Side-chain changes in a nanobody directed at a sigma-70 region 4 domain

The site posed the problem of covering exposed, mostly helical hydrophobic surface that was interspersed with charge. Leucines, a valine, a tyrosine and a tryptophan lay among glutamates, a histidine and an arginine, so a binder had to bury the former without stranding the latter away from water. The target was an Actinomycetes protein containing an RNA polymerase sigma factor 70 region 4 type 2 domain. All structures and binding effects described here came from computation, and none was measured.

Target sequence: MDEPLLLAEEHRQVLDALARLTPRQREVLVLRYWSELTEAQIAEALGVSRGTVKSTASRALVTLEKLLEAAR

Starting nanobody: EVQLVESGGGLVQPGGSLRLSCAASGYFLGVYEVGWYRQAPGKGREFVAAIVLSINTKYADSVKGRFTISRDNSKNTVYLQMNSLRAEDTAVYYCAAQHLLNTDTVYWGQGTQVTVSS

This is the structural model for those sequences.
Amino acid sequence: MDEPLLLAEEHRQVLDALARLTPRQREVLVLRYWSELTEAQIAEALGVSRGTVKSTASRALVTLEKLLEAAR
Amino acid sequence: EVQLVESGGGLVQPGGSLRLSCAASGYFLGVYEVGWYRQAPGKGREFVAAIVLSINTKYADSVKGRFTISRDNSKNTVYLQMNSLRAEDTAVYYCAAQHLLNTDTVYWGQGTQVTVSS
Repeated sequence: MDEPLLLAEEHRQVLDALARLTPRQREVLVLRYWSELTEAQIAEALGVSRGTVKSTASRALVTLEKLLEAAR
Repeated sequence: EVQLVESGGGLVQPGGSLRLSCAASGYFLGVYEVGWYRQAPGKGREFVAAIVLSINTKYADSVKGRFTISRDNSKNTVYLQMNSLRAEDTAVYYCAAQHLLNTDTVYWGQGTQVTVSS
């Protein structure tokens, strides 16, 4: 049980950090890094400009890095 | 500047296992894509596995089911568990890290030798 519990804890820390982002920031990161959509595809799906996707992703990753570093 | 140090390489018999470690210093890797690449003598460097945000993992077809990449943020370390090793897995294995926002720079470790004798 040791390895599955450790992996679940690491996943929980990432999920907890994602939950602390704004809904739009979380949505953009999930689409980008789990659904593997391009910036253009995300822009189309969300009805926003590619520039908005890029800036939202950038701010979201800065915040996410801070949250993950603090939790480690 | 990110410094990456690989360890865990060595000589192993076919069917054996090794666990590679890539420890980072200088910067926290939590929002880096971290990957393993390998280079056999006389060949180009080829992709092995990558991990993003501790959850998203990718593998080369040649290693799926045998290799597992994982990350431990508390130790700022990424691992490659290599099982069922074959002679064709013999190579120098390199750890590489790239920040998700600053994709212009890829940081590389010095490499660790894996030799599967047959």

Numbering ran sequentially along each chain, not by an antibody convention. Changed residues always belonged to the nanobody. Each mutant was built on, and compared with, the best design so far, called the incumbent.

The first mutant had serine in place of Gly30 in CDR1 and phenylalanine in place of Leu101 in CDR3. The glycine had grazed target Leu68, and the leucine had rested against target Ser58 and Leu61. Computed binding went down, and the starting design was retained. No reliable pose emerged, so crowding by either larger side chain remained only a possibility.

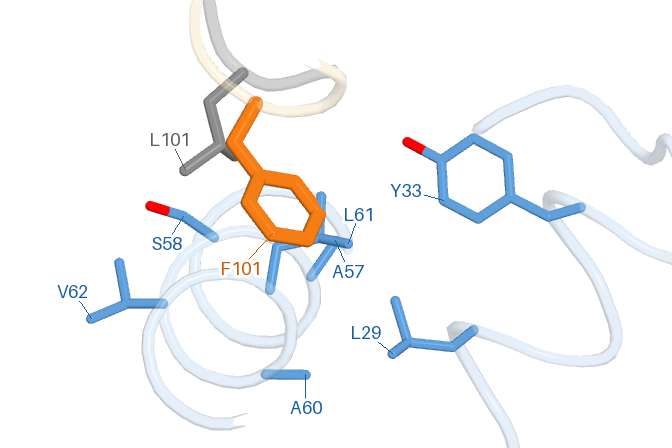
Phenylalanine in place of Leu101, overlaid on the earlier pose near target Ser58 and Leu61, with the old side chain gray, the new one orange and target residues blue. Dashes in these pictures mark polar contacts in a single prediction; the description keeps to bonds found in a majority of the models.

The second mutant combined valine in place of Thr57, a CDR2 residue without lasting target contact, with serine in place of Leu101, which had lain against target Ser58 and Leu61. It came out ahead in the prediction and became the incumbent. Val57 also made no stable contact, Ser101 only brushed target Leu61, and nanobody Leu100 gained a backbone hydrogen bond to target Tyr33. A smaller residue at 101 may have let CDR3 settle, although the two changes were not separated.

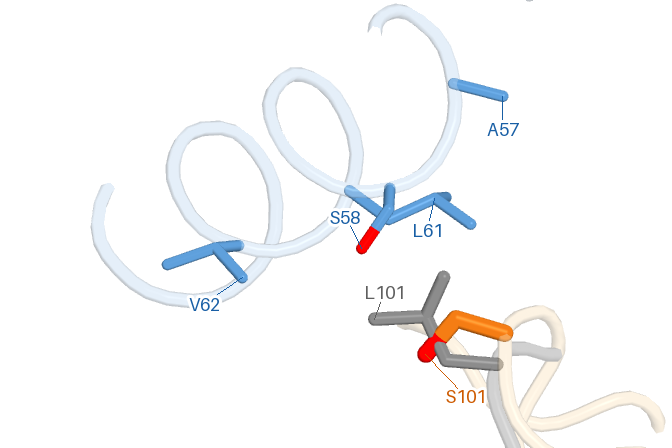
Serine in place of Leu101, beside target Ser58 and Leu61.

The third mutant carried only leucine in place of Val52, a CDR2 residue in contact with target Tyr33. The predicted loss was large, and the change was dropped. The complex could not be modelled with confidence. Since both residues are hydrophobic, the likely cause was shape: leucine reaches farther and lacks valine's branch next to the backbone.

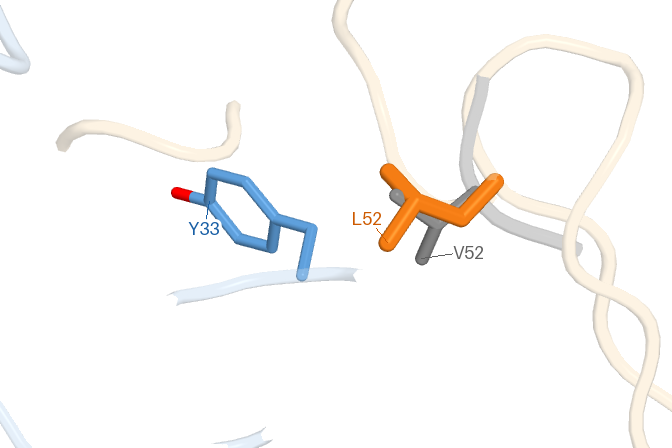
Leucine in place of Val52, with target Tyr33.

The fourth mutant had threonine in place of Val31 and lysine in place of Asn56. The valine, in CDR1, had touched target Leu61, Leu64 and Glu65, while the asparagine, in CDR2, had hydrogen-bonded to the backbone of target Tyr33. This was a poorer predicted binder and was set aside. Thr31 hydrogen-bonded to Glu65 but left both leucines, and Lys56 exchanged the backbone bond for a salt bridge with target Glu36. Nanobody Lys58 lost its own bridge to Glu36, and nanobody Asn73 lost a backbone hydrogen bond to target Arg72. The new polar contacts apparently did not repay those surrendered.

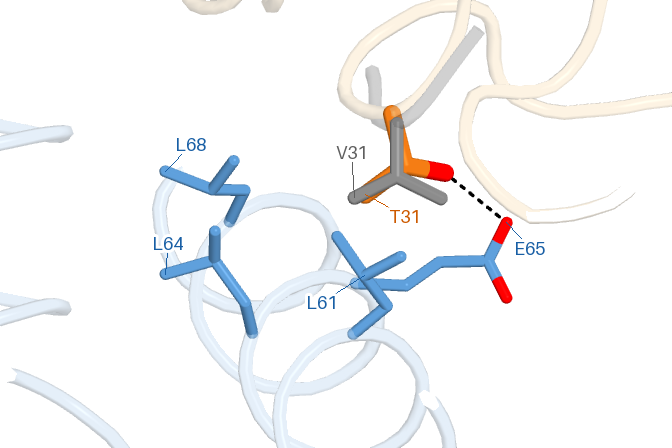
Threonine in place of Val31, among target Leu61, Leu64, Glu65 and Leu68.

In the fifth mutant, valine in place of Phe28 accompanied tyrosine in place of Ser54. The CDR1 phenylalanine had covered target Leu68, Glu69 and Arg72, and the CDR2 serine had lightly met target Glu10, His11 and Val14. Computed binding fell sharply, leaving the incumbent standing. With no dependable structure, lost coverage at 28 and excess bulk at 54 were both plausible causes.

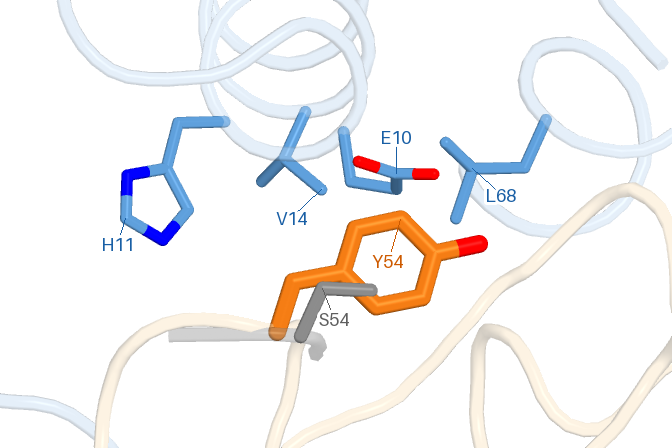
Tyrosine in place of Ser54, near target Glu10, His11 and Val14.

The sixth mutant had isoleucine in place of Val31, against target Leu61, Leu64 and Glu65, and lysine in place of Ser54, at the edge of target Glu10, His11 and Val14. It came out far behind in the prediction and was discarded. Its placement was uncertain. Lysine might in principle have paired with Glu10, but both changes added volume where there may have been little room.

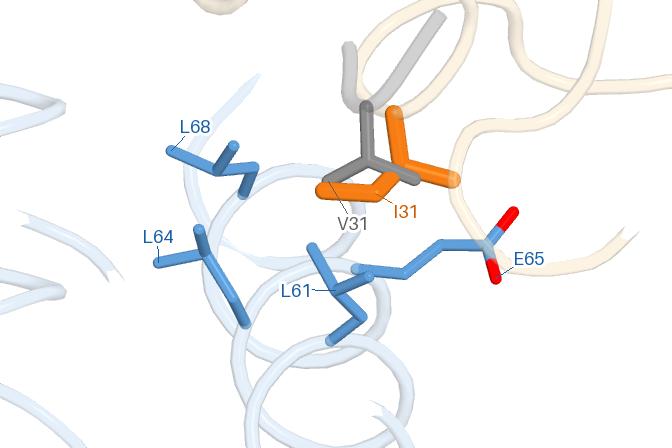
Isoleucine in place of Val31, facing target Leu61, Leu64 and Glu65.

The seventh mutant introduced phenylalanine in place of Leu53 and histidine in place of Ser101. The CDR2 leucine had contacted target Tyr33 and Leu64, and the serine had just reached target Leu61. The pair was predicted to be advantageous, and this mutant became the incumbent. Phe53 spanned target Val14, Tyr33, Trp34, Leu61 and Leu64, while His101 lay against target Ser58. Nanobody Ser54 and Asp72 gained contact with target His11 and Leu6, respectively. Contacts from nanobody Val52 to Tyr33 and Ile55 to Trp34 were lost, as was the bridge from Lys58 to target Glu36. The ring plausibly filled a hydrophobic hollow more completely, though this mutant alone could not apportion the credit.

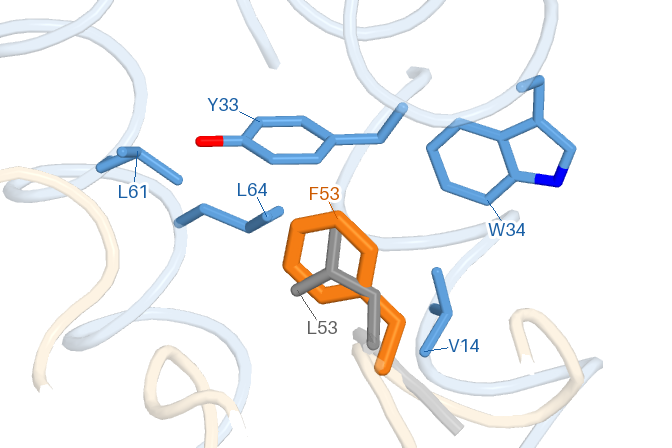
Phenylalanine in place of Leu53, amid target Val14, Tyr33, Trp34, Leu61 and Leu64.

The eighth mutant paired valine in place of Phe28 with leucine in place of Val31. The original residues had together covered one target helix, at Leu68, Glu69 and Arg72 and at Leu61, Leu64 and Glu65, respectively. The pair was predicted to be highly damaging and was not kept. No credible pose was obtained. Both changes preserved hydrophobicity, which suggested that size and shape also mattered in CDR1.

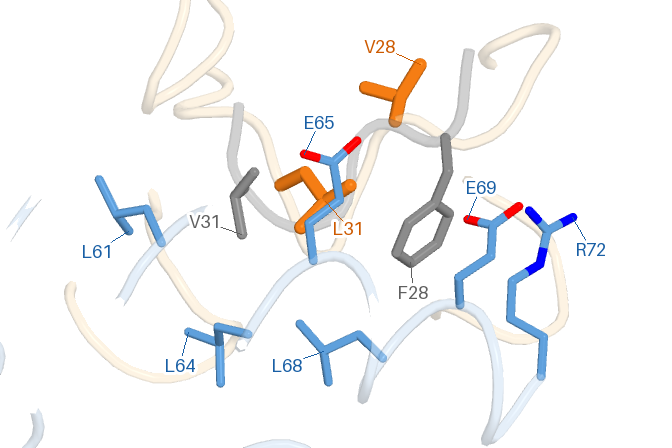
Valine in place of Phe28 and leucine in place of Val31, along the target helix from Leu61 to Arg72.

The ninth mutant had glutamate in place of Tyr32, a CDR1 residue that had skimmed target Glu65, and valine in place of Phe53, which had filled the hollow around target Tyr33 and Trp34. A large predicted loss ruled it out. The binding mode was unresolved, but Glu32 could have repelled Glu65, and valine was probably too short to fill the hollow.

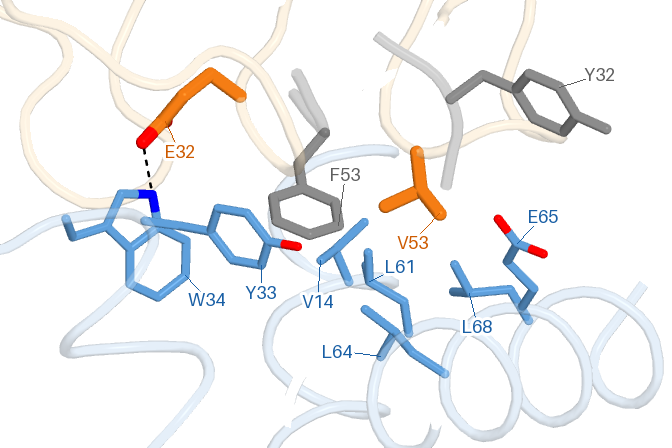
Glutamate in place of Tyr32 and valine in place of Phe53, with target Tyr33, Trp34, Leu64 and Glu65.

The tenth mutant carried only proline in place of Ile55, a CDR2 residue lying against target Leu7 and His11. It was a much poorer predicted binder and was rejected. No trustworthy pose resulted. Proline lacks isoleucine's reach and restricts the backbone, so it may have spoiled both the local fit and the loop's shape.

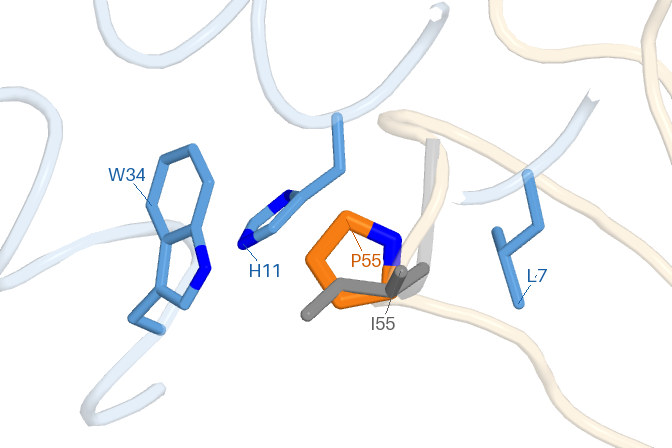
Proline in place of Ile55, overlaid on the earlier pose near target Leu7, His11 and Trp34.

The eleventh mutant had leucine in place of Ile55, again at target Leu7 and His11, and methionine in place of Leu100, a CDR3 residue touching target Tyr33 and Leu61. Computed binding went down steeply, and neither change was kept. The model offered no firm contacts to explain so large an effect from such conservative changes, although altered branching at either position might have contributed.

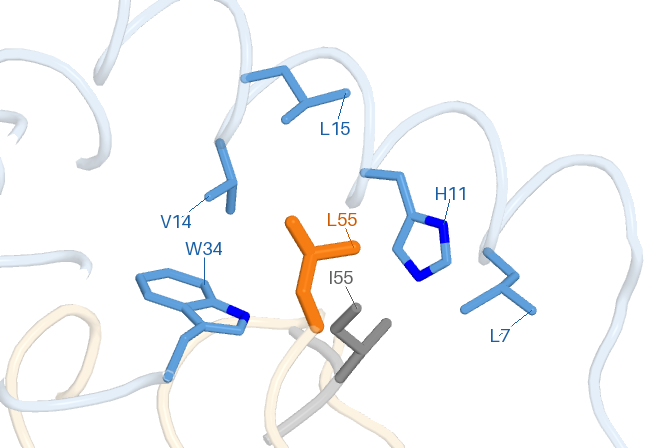
Leucine in place of Ile55, near target Leu7, His11, Val14 and Trp34.

The twelfth mutant combined threonine in place of Phe28, over target Leu68, Glu69 and Arg72, with leucine in place of Phe53, in the hollow by target Tyr33 and Trp34. It fell far behind in the prediction, and both rings stayed. It had no well-defined pose. Earlier designs had docked with Leu53, which cast suspicion on the small, polar residue at 28 without isolating it.

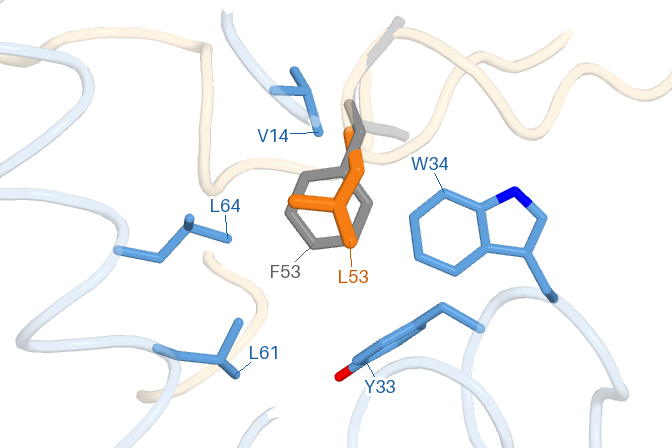
Leucine in place of Phe53, among target Val14, Tyr33, Trp34, Leu61 and Leu64.

The thirteenth mutant also had leucine in place of Phe53, in the same hollow, now with tyrosine in place of Ile55, beside target Leu7 and His11. The predicted loss was again large, and the incumbent remained. The nanobody could not be placed reliably. A ring at 55 evidently did not substitute for the one at 53, perhaps because it fitted poorly where isoleucine had sat.

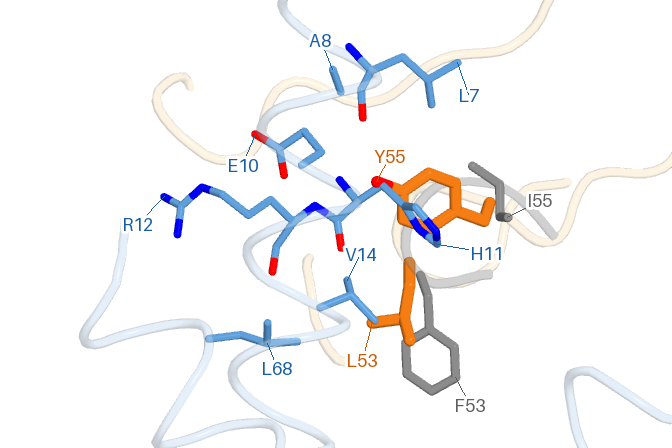
Leucine in place of Phe53 and tyrosine in place of Ile55, overlaid on the earlier pose near target Leu7, His11 and Val14.

The fourteenth mutant had phenylalanine in place of Gly30, which had grazed target Leu68, and tyrosine in place of Val31, which had met target Leu61, Leu64 and Glu65. This was predicted to be severely damaging and was abandoned. No convincing complex formed in the model. Two adjacent rings may have been more than the space between CDR1 and the helix could hold.

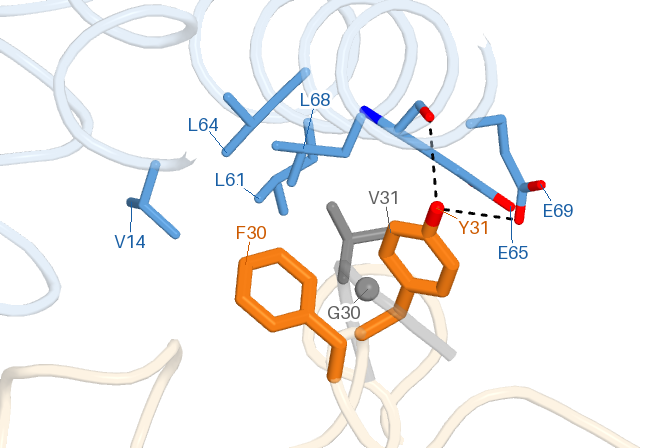
Phenylalanine in place of Gly30 and tyrosine in place of Val31, near target Leu61, Leu64, Glu65 and Leu68.

The fifteenth mutant had alanine in place of Gly30, next to target Leu68, and glutamate in place of Val31, against target Leu61, Leu64 and Glu65. Computed binding dropped greatly, so the incumbent was unchanged. The pose was indeterminate. Glutamate would have brought negative charge beside the leucines and Glu65, and the loop may also have needed glycine's backbone freedom.

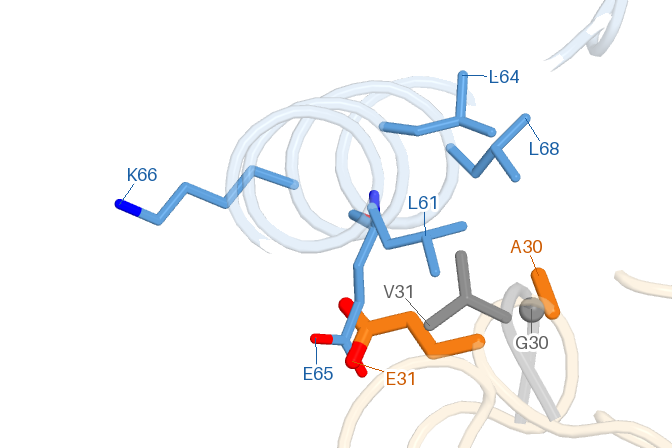
Alanine in place of Gly30 and glutamate in place of Val31, overlaid on the earlier pose near target Leu61, Leu64, Glu65 and Leu68.

The sixteenth mutant carried only serine in place of His101, which had rested against target Ser58. It gave a predicted gain and became the incumbent. Ser101 made only slight contact with target Ser58 and Leu61, suggesting that a small side chain suited this position more than added contact did. This mutant also differed from the second only at 53, so its higher standing credited Phe53 with a predicted gain of its own.

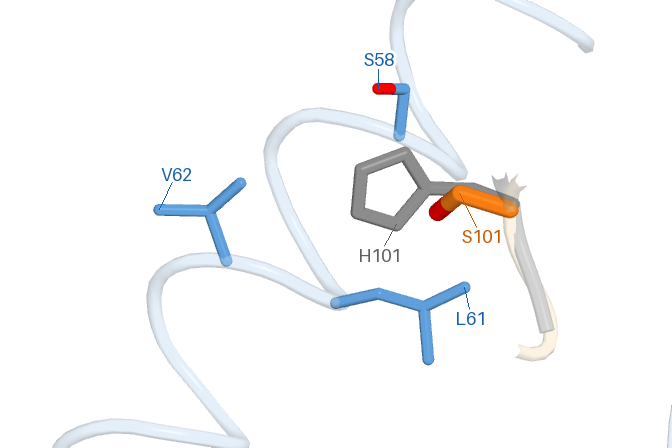
Serine in place of His101, near target Ser58, Leu61 and Val62.

The sixteenth mutant was the best overall and a far better predicted binder than the start, although its interface was modelled with only moderate confidence. It retained phenylalanine in place of Leu53, valine in place of Thr57 and serine in place of Leu101.

Final nanobody: EVQLVESGGGLVQPGGSLRLSCAASGYFLGVYEVGWYRQAPGKGREFVAAIVFSINVKYADSVKGRFTISRDNSKNTVYLQMNSLRAEDTAVYYCAAQHLSNTDTVYWGQGTQVTVSS

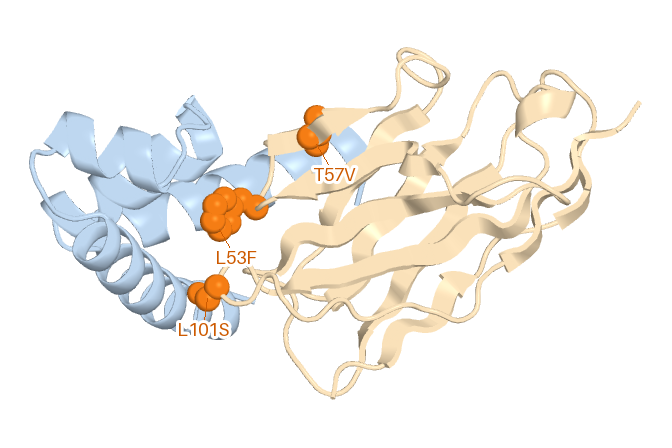
The whole final complex, with the target pale blue, the nanobody pale orange and side chains that differ from the start as orange spheres.

The predictions favored a closely fitted hydrophobic interface built around nanobody Phe53, in the hollow of target Val14, Tyr33, Trp34, Leu61 and Leu64. Around it, Val52 met target Tyr33, Ile55 met Leu7 and His11, and Leu100 met Tyr33 and Leu61, while Phe28 and Val31 covered the target helix from Leu61 to Arg72. Compact polar residues supplied hydrogen bonds: Ser54 to target His11, Asn56 to the Tyr33 backbone, and framework Asn73 to Glu10 and Arg72. Serine was preferred at 101, whereas the contribution of Val57 remained unknown.

The predictions disfavored leucine at 52, proline at 55 and histidine relative to serine at 101. Less certainly, because these changes came in pairs, they argued against shrinking Phe28, replacing Gly30 or Val31, enlarging Ser54, trading the Asn56 hydrogen bond for a salt bridge, or placing acidic residues near target Glu65.